# A nanobody against a DUF4143 protein

A lone tryptophan stands among the leucines of a helical surface, with charged side chains nearby. This is our site on the target, a DUF4143 domain-containing protein from Methanomicrobia.

Target sequence: MDTGLRNVVSFKFSEDIGRAIENLVFIELKRRSSQTEIYYWKNRGEVDFVIKNGMKVEELIQVCYSINEETEKREVRALVAALDEFGLVEGLIITDDIEREEEIGGRRIVFMPLWKWLLEAP

Starting nanobody: EVQLVESGGGLVQPGGSLRLSCAASGRDSDNYALGWYRQAPGKGRELVAGIVELVNPRGYADSVKGRFTISRDNAKNTLYLQMNSLRPEDTAVYYCAFRPLVEAEEGFQGFIYWGQGTLVTVSS

In silico complex, binder last:
Amino acid sequence: MDTGLRNVVSFKFSEDIGRAIENLVFIELKRRSSQTEIYYWKNRGEVDFVIKNGMKVEELIQVCYSINEETEKREVRALVAALDEFGLVEGLIITDDIEREEEIGGRRIVFMPLWKWLLEAP
Amino acid sequence: EVQLVESGGGLVQPGGSLRLSCAASGRDSDNYALGWYRQAPGKGRELVAGIVELVNPRGYADSVKGRFTISRDNAKNTLYLQMNSLRPEDTAVYYCAFRPLVEAEEGFQGFIYWGQGTLVTVSS
Repeated sequence: MDTGLRNVVSFKFSEDIGRAIENLVFIELKRRSSQTEIYYWKNRGEVDFVIKNGMKVEELIQVCYSINEETEKREVRALVAALDEFGLVEGLIITDDIEREEEIGGRRIVFMPLWKWLLEAP
Repeated sequence: EVQLVESGGGLVQPGGSLRLSCAASGRDSDNYALGWYRQAPGKGRELVAGIVELVNPRGYADSVKGRFTISRDNAKNTLYLQMNSLRPEDTAVYYCAFRPLVEAEEGFQGFIYWGQGTLVTVSS
């Protein structure tokens, strides 16, 4: 019964760079589509943004700006778990400057730098 | 309403350098993602470099890393692109762009402010 979805509201401004970036991503997601609902997923891991349109989960997005080996493994593992839960084949990780794609268990994990994600035209 | 004017383009030999400038006016805040884009003849527009204000990340397309440097002068409200070791494939019209990052007051707001462009020709 517990899907792990939690409501996400706009964060207050924070001196913590990680929270500031998450807030920026949230605001941009709302700007791109005011009709979507945005959730936080917490179950067998944590995923920062779950994008839901009506009853359908459409996108899963992690924000992993300060990547090290341990945090990367944790973030990818959580994203794969959420992709399995919602039956999705692709997930996004927003990073500082890493751009690559990986395939894990038939799931495509896209790493995209924040600057590129914000500046690539719709 | 933001207005952007690019300058600094021109004809340069391979291996040469140019510095592009993008003078901005009409900004309401310091909350923009700032970018340089280019469009070669017969090709789509591509993002080459960017700065995200407030959080200070910068980035470069792989094709220009190590050769181009994006920067800004806050006092002059000007965005720069220093282009070194220029190659013929860098020939393009270069555009600066400012994308607002502030909350939209009324629904979805997805447009980007663009300059008119400045032509860079790298010719052997």

All structures and binding effects here are computed, and only experiments could confirm them. Numbering runs sequentially along each chain, without an antibody scheme. Every mutation is in the binder, and each variant is built on and compared with the template, the best design so far.

At the outset, the binder's Ala33, Leu47 and Val52 cover the target's Trp115, Leu118 and Leu119. In CDR3, Arg99 forms a salt bridge with target Glu28.

## Around the target's Trp115 and Leu119

Problem: Is isoleucine in place of Val52, with leucine in place of Phe108, an upgrade?

Solution: No, a predicted sidegrade, and the template stays. Ile52 lies against the target's Trp115 and Leu118 just as valine does, and position 108 still only grazes target Arg31. These conservative changes preserve much the same interface.

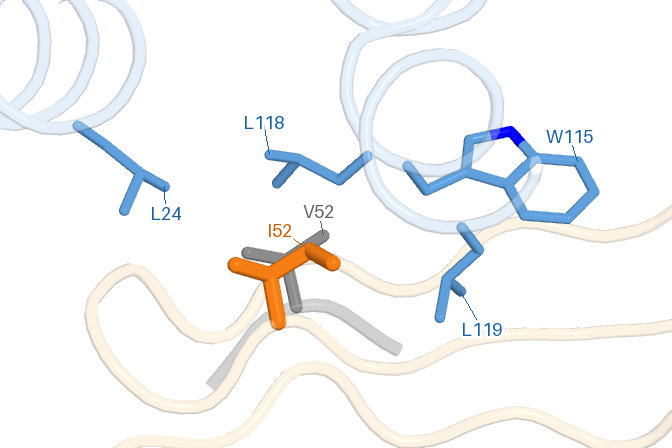
Isoleucine in place of Val52 near target Trp115 and Leu118, with the old side chain gray, the new one orange and target residues blue. Only one of the repeated predictions is pictured each time, with dashes for its possible hydrogen bonds; some don't hold up in repeat predictions, and the text doesn't count them.

Problem: Rate histidine in place of Gly50, tryptophan in place of Ile51 and aspartate in place of Ile112 as positive, negative or null for affinity.

Solution: Negative, by prediction. His50 reaches the target's Trp115 and Leu119, Asp112 pairs with target Arg31, and Trp51 finds no lasting partner. But the binder shifts, pulling its Leu101 off target Leu24 and Leu118. New contacts may cost more than they bring.

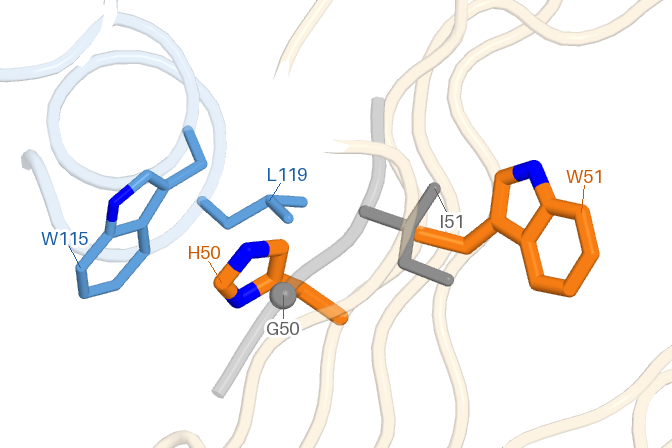
Histidine in place of Gly50 and tryptophan in place of Ile51, with target Trp115 and Leu119.

Problem: With methionine in place of Gly50 and aspartate in place of Pro100, would the complex be more or less stable?

Solution: Much less stable in the model, which finds no reliable arrangement. Gly50 lies close to the target's Trp115 and Leu119, perhaps leaving little room for a side chain, though losing proline could also loosen CDR3.

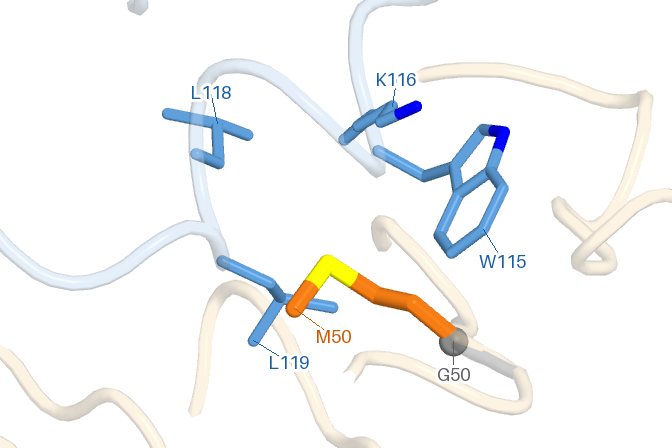
Methionine in place of Gly50, laid onto the template's pose beside target Trp115 and Leu119.

Problem: Do methionine in place of Leu34, leucine in place of Val52 and proline in place of Phe108 strengthen binding?

Solution: No, predicted binding gets weaker. Leu52 adds target Leu114 to valine's partners, Met34 remains marginal, and Pro108 gives up a faint touch on target Arg31. These contacts do not explain the decline.

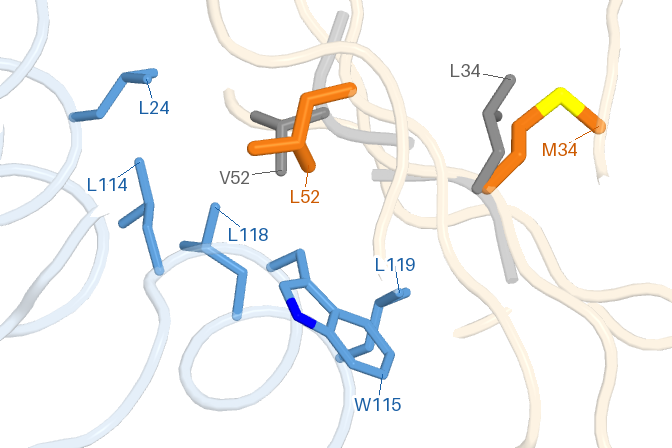
Leucine in place of Val52 and methionine in place of Leu34, with target Leu114, Trp115, Leu118 and Leu119.

Problem: Do aspartate in place of Gln109 and phenylalanine in place of Ile112 impair binding?

Solution: No, they improve predicted binding, and this variant becomes the template. Ile112 has no steady partner, whereas Phe112 rests on target Leu119. Asp109 loses the backbone hydrogen bond that Gln109 makes to target Arg31. Covering a leucine with an aromatic ring plausibly helps, but the pair shares the credit.

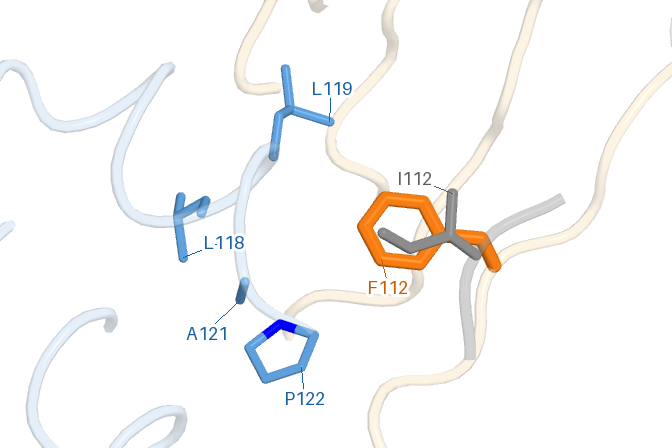
Phenylalanine in place of Ile112, near target Leu119 and Ala121.

Problem: Is it an upgrade to put glutamate in place of Leu34, tyrosine in place of Gly50 and aspartate in place of Leu101?

Solution: No, a large predicted downgrade, with no dependable docking. Position 50 again gains bulk, and two leucines become acids. One of them, Leu101, covers target Leu118 in the template, a job that suits a charge poorly.

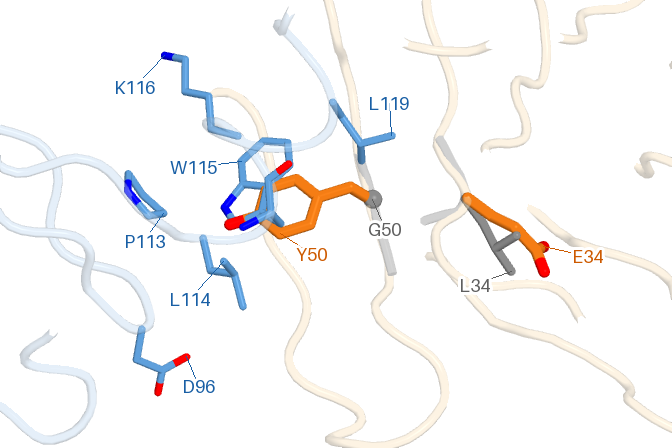
Tyrosine in place of Gly50 and glutamate in place of Leu34, laid onto the template's pose near target Trp115 and Leu119.

## The charged edge and the nonpolar surface beside it

Problem: How would you rate asparagine in place of Arg99, threonine in place of Ala104 and methionine in place of Phe112 for affinity?

Solution: Negative, the model suggests. Asn99 hydrogen-bonds to target Glu28 and Arg31, but the salt bridge is gone, and binder Leu101 leaves target Leu118. Met112 still meets target Leu119, while Thr104 has no steady contact. Arginine may be worth keeping despite the positive charges near it.

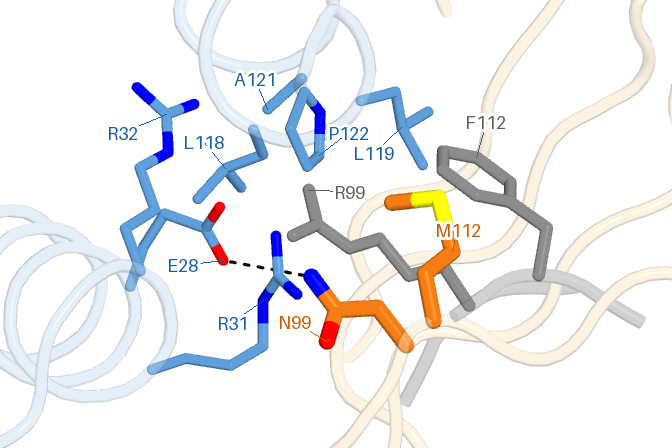
Asparagine in place of Arg99 and methionine in place of Phe112, with target Glu28, Arg31 and Leu119.

Problem: With phenylalanine in place of Val55 and threonine in place of Gly59, does the complex gain or lose stability?

Solution: It is predicted to lose stability. Phe55 keeps the target's Ile17 and Ile21 but trades Leu24 for Leu114, and Thr59 settles against target Trp115. The chemistry looks suitable, so shape may be the difficulty.

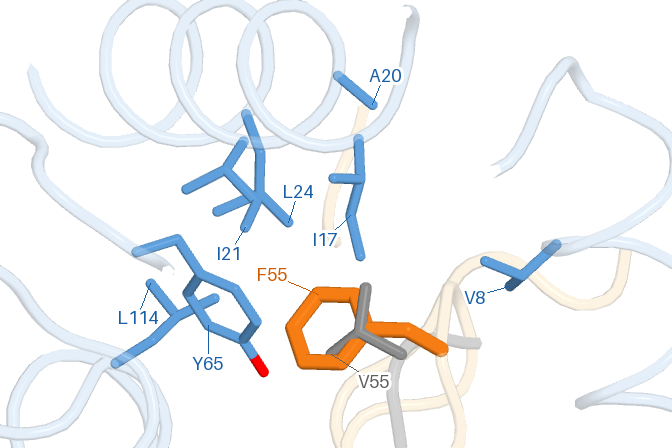
Phenylalanine in place of Val55, among target Ile17, Ile21, Leu24 and Leu114.

Problem: Does binding strengthen with phenylalanine in place of both Val52 and Leu101, and tyrosine in place of Phe108?

Solution: No, it is predicted to get far weaker, with no trustworthy pose. In the template, Val52 and Leu101 both touch target Leu118, and two rigid rings may crowd that space. Tyr108, replacing a ring that lies on target Arg31, could also contribute.

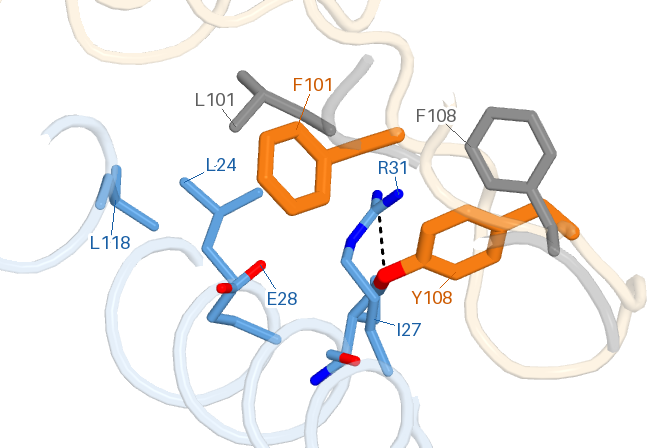
Phenylalanine in place of Leu101 and tyrosine in place of Phe108, with target Leu24, Arg31 and Leu118.

Problem: Is binding impaired by valine in place of Ala33, tyrosine in place of Pro57 and glutamine in place of Asp109?

Solution: Yes, in the prediction. Tyr57 hydrogen-bonds to the backbone of target Asp96 and leans on target Trp115, going well beyond proline's light touch. Val33 adds target Leu118. However, Gln109 has no steady partner, and the binder's Pro100 and Leu101 lose backbone hydrogen bonds to target Arg31, which may outweigh the gains.

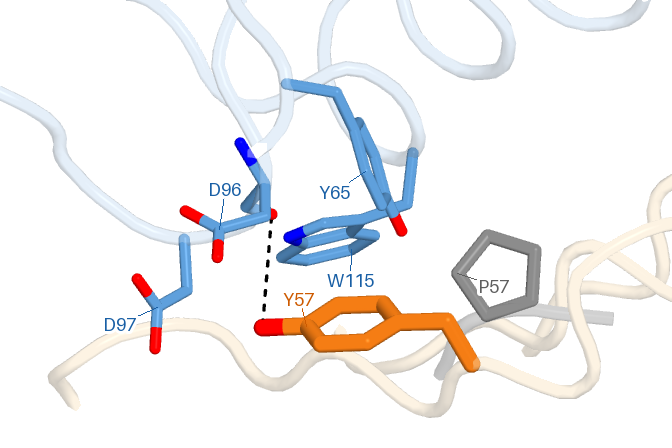
Tyrosine in place of Pro57, near target Asp96 and Trp115.

Problem: Do glutamate in place of both Ala33 and Asp109, and lysine in place of Phe112, amount to an upgrade?

Solution: No, a steep computed downgrade. Glu33 stops packing on target Leu119 and sits near target Glu28, a like charge. Lys112 also gives up packing on that leucine, instead hydrogen-bonding to the target backbone, while Glu109 stays peripheral. Repulsion and lost nonpolar cover probably both hurt.

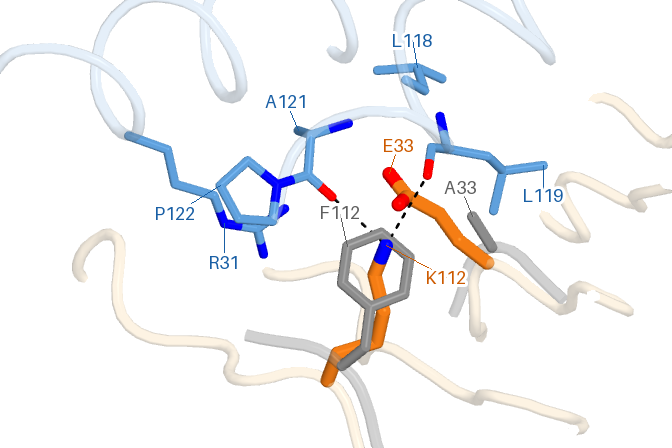
Lysine in place of Phe112 and glutamate in place of Ala33, with target Leu118, Leu119 and Ala121.

## Where the loops meet the helices

Problem: Are aspartate in place of Gly35 and valine in place of Leu54 positive, negative or null for affinity?

Solution: Strongly negative by computation, and no convincing complex forms. Gly35 just brushes target Leu119, so aspartate may force charge into a tight, greasy space. Valine also shortens a side chain that reaches target Phe13.

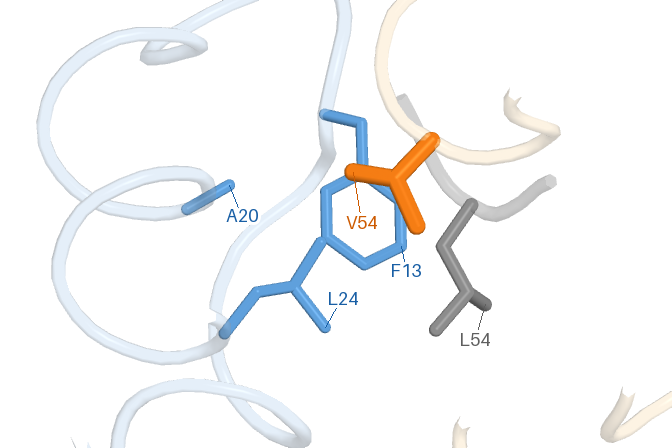
Valine in place of Leu54, laid onto the template's pose near target Phe13 and Leu24.

Problem: Would valine in place of Gly35, serine in place of Gly59 and glycine in place of Leu101 make the complex more or less stable?

Solution: Far less stable, we predict, again without a credible pose. Side chains appear where glycines approach target Leu119 and Trp115, while the one covering target Leu118 disappears. Either crowding or a cavity could be responsible.

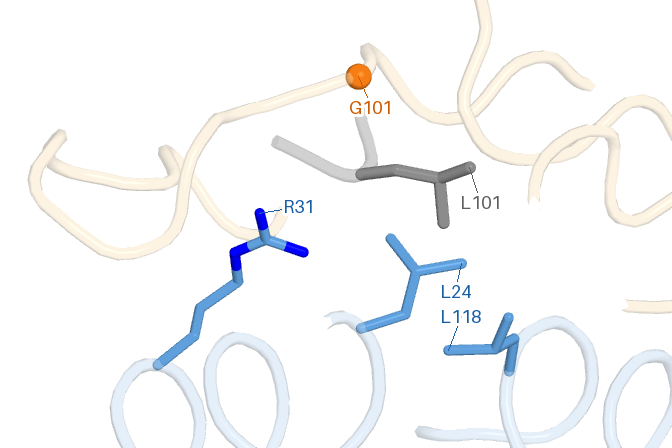
Glycine in place of Leu101, laid onto the template's pose beside target Leu24, Arg31 and Leu118.

Problem: Do isoleucine in place of Ala33, phenylalanine in place of Val55 and aspartate in place of Pro100 strengthen binding?

Solution: No, modelled binding gets much weaker. Ile33 spreads onto target Leu118 as binder Leu101 comes off it, suggesting competition for space. Phe55 again loses target Leu24 while reaching other nonpolar residues, and Asp100 keeps the backbone bond to target Arg31.

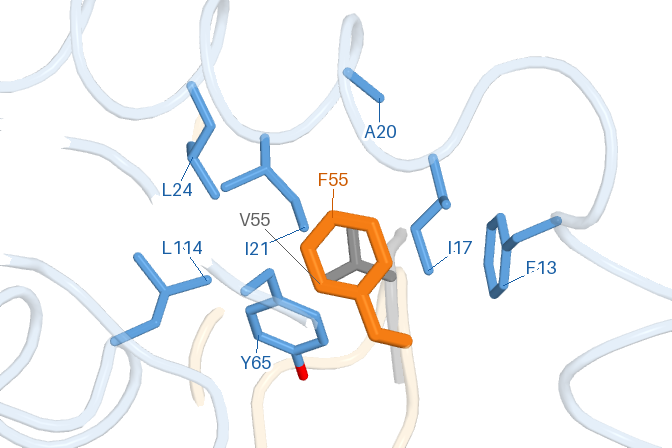
Phenylalanine in place of Val55, with target Ile17, Ala20, Ile21 and Leu114.

Problem: Do isoleucine in place of Leu54, histidine in place of Pro57 and proline in place of Phe108 impair binding?

Solution: No, predicted binding improves, and we have a new template. His57 hydrogen-bonds to both the backbone and side chain of target Asp96, and nestles against target Leu114 and Trp115. Ile54 lets go of target Phe13, and Pro108 leaves target Arg31, which binder Val102 and Phe111 now engage. Histidine's compact, polar ring is a plausible source of the gain, though it is never tested alone.

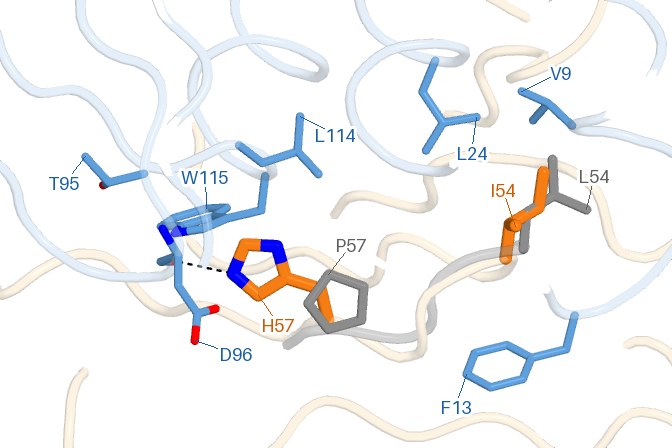
Histidine in place of Pro57 and isoleucine in place of Leu54, with target Phe13, Asp96, Leu114 and Trp115.

Problem: Is the combination of aspartate in place of Arg99, isoleucine in place of Leu101 and lysine in place of Glu103 an upgrade?

Solution: No, a predicted downgrade. Asp99 forms a salt bridge with target Arg31 but now faces a like charge in target Glu28. Ile101 loses leucine's hold on target Leu24 and Leu118, and Lys103 remains marginal. The new ion pair apparently cannot repay these losses.

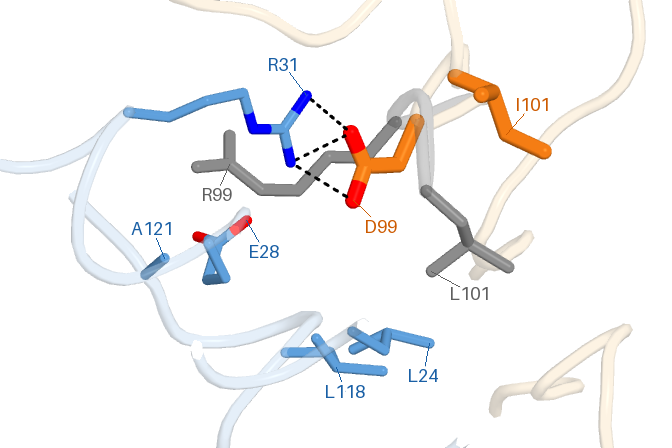
Aspartate in place of Arg99 and isoleucine in place of Leu101, with target Leu24, Glu28, Arg31 and Leu118.

Problem: What rating for affinity do phenylalanine in place of Leu101 and isoleucine in place of Val102 deserve?

Solution: Negative, most likely, going by the model. Phe101 keeps target Leu24 and takes over the backbone bond to target Arg31 from position 102. It loses target Leu118, where binder Tyr32 moves in. Leucine's shape seems better suited to spanning the two target leucines.

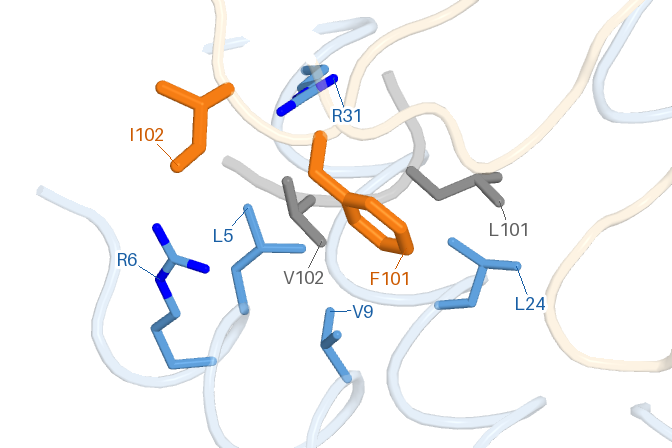
Phenylalanine in place of Leu101 and isoleucine in place of Val102 near target Leu24 and Arg31, with the old binder laid onto the new pose.

## What the target wants

The best design carries Ile54, His57, Pro108, Asp109 and Phe112. It is predicted to bind far better than the start, with a confidently modelled interface.

Final sequence: EVQLVESGGGLVQPGGSLRLSCAASGRDSDNYALGWYRQAPGKGRELVAGIVEIVNHRGYADSVKGRFTISRDNAKNTLYLQMNSLRPEDTAVYYCAFRPLVEAEEGPDGFFYWGQGTLVTVSS

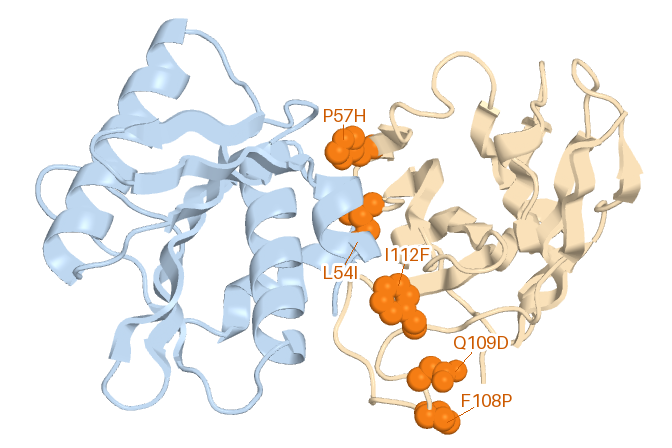
The final complex, with the target pale blue, the binder pale orange and side chains that differ from the start as orange spheres.

The predictions favor closely fitted nonpolar cover for the target's Trp115, Leu118 and Leu119. The binder supplies this through Ala33, Leu47, valine or isoleucine at 52, Leu101 and Phe112, while its Tyr37 hydrogen-bonds to the Leu119 backbone. Binder Val55 covers target Ile17 and Ile21.

At the edges, they favor binder His57 against target Asp96, binder Arg99 against target Glu28, and CDR3 backbone hydrogen bonds to target Arg31.

They disfavor side chains at the binder's Gly35 and Gly50, extra bulk at 33 and 55, charge at 112, and replacement of Arg99 or Leu101. Since these mutations all come in groups, each preference remains an inference.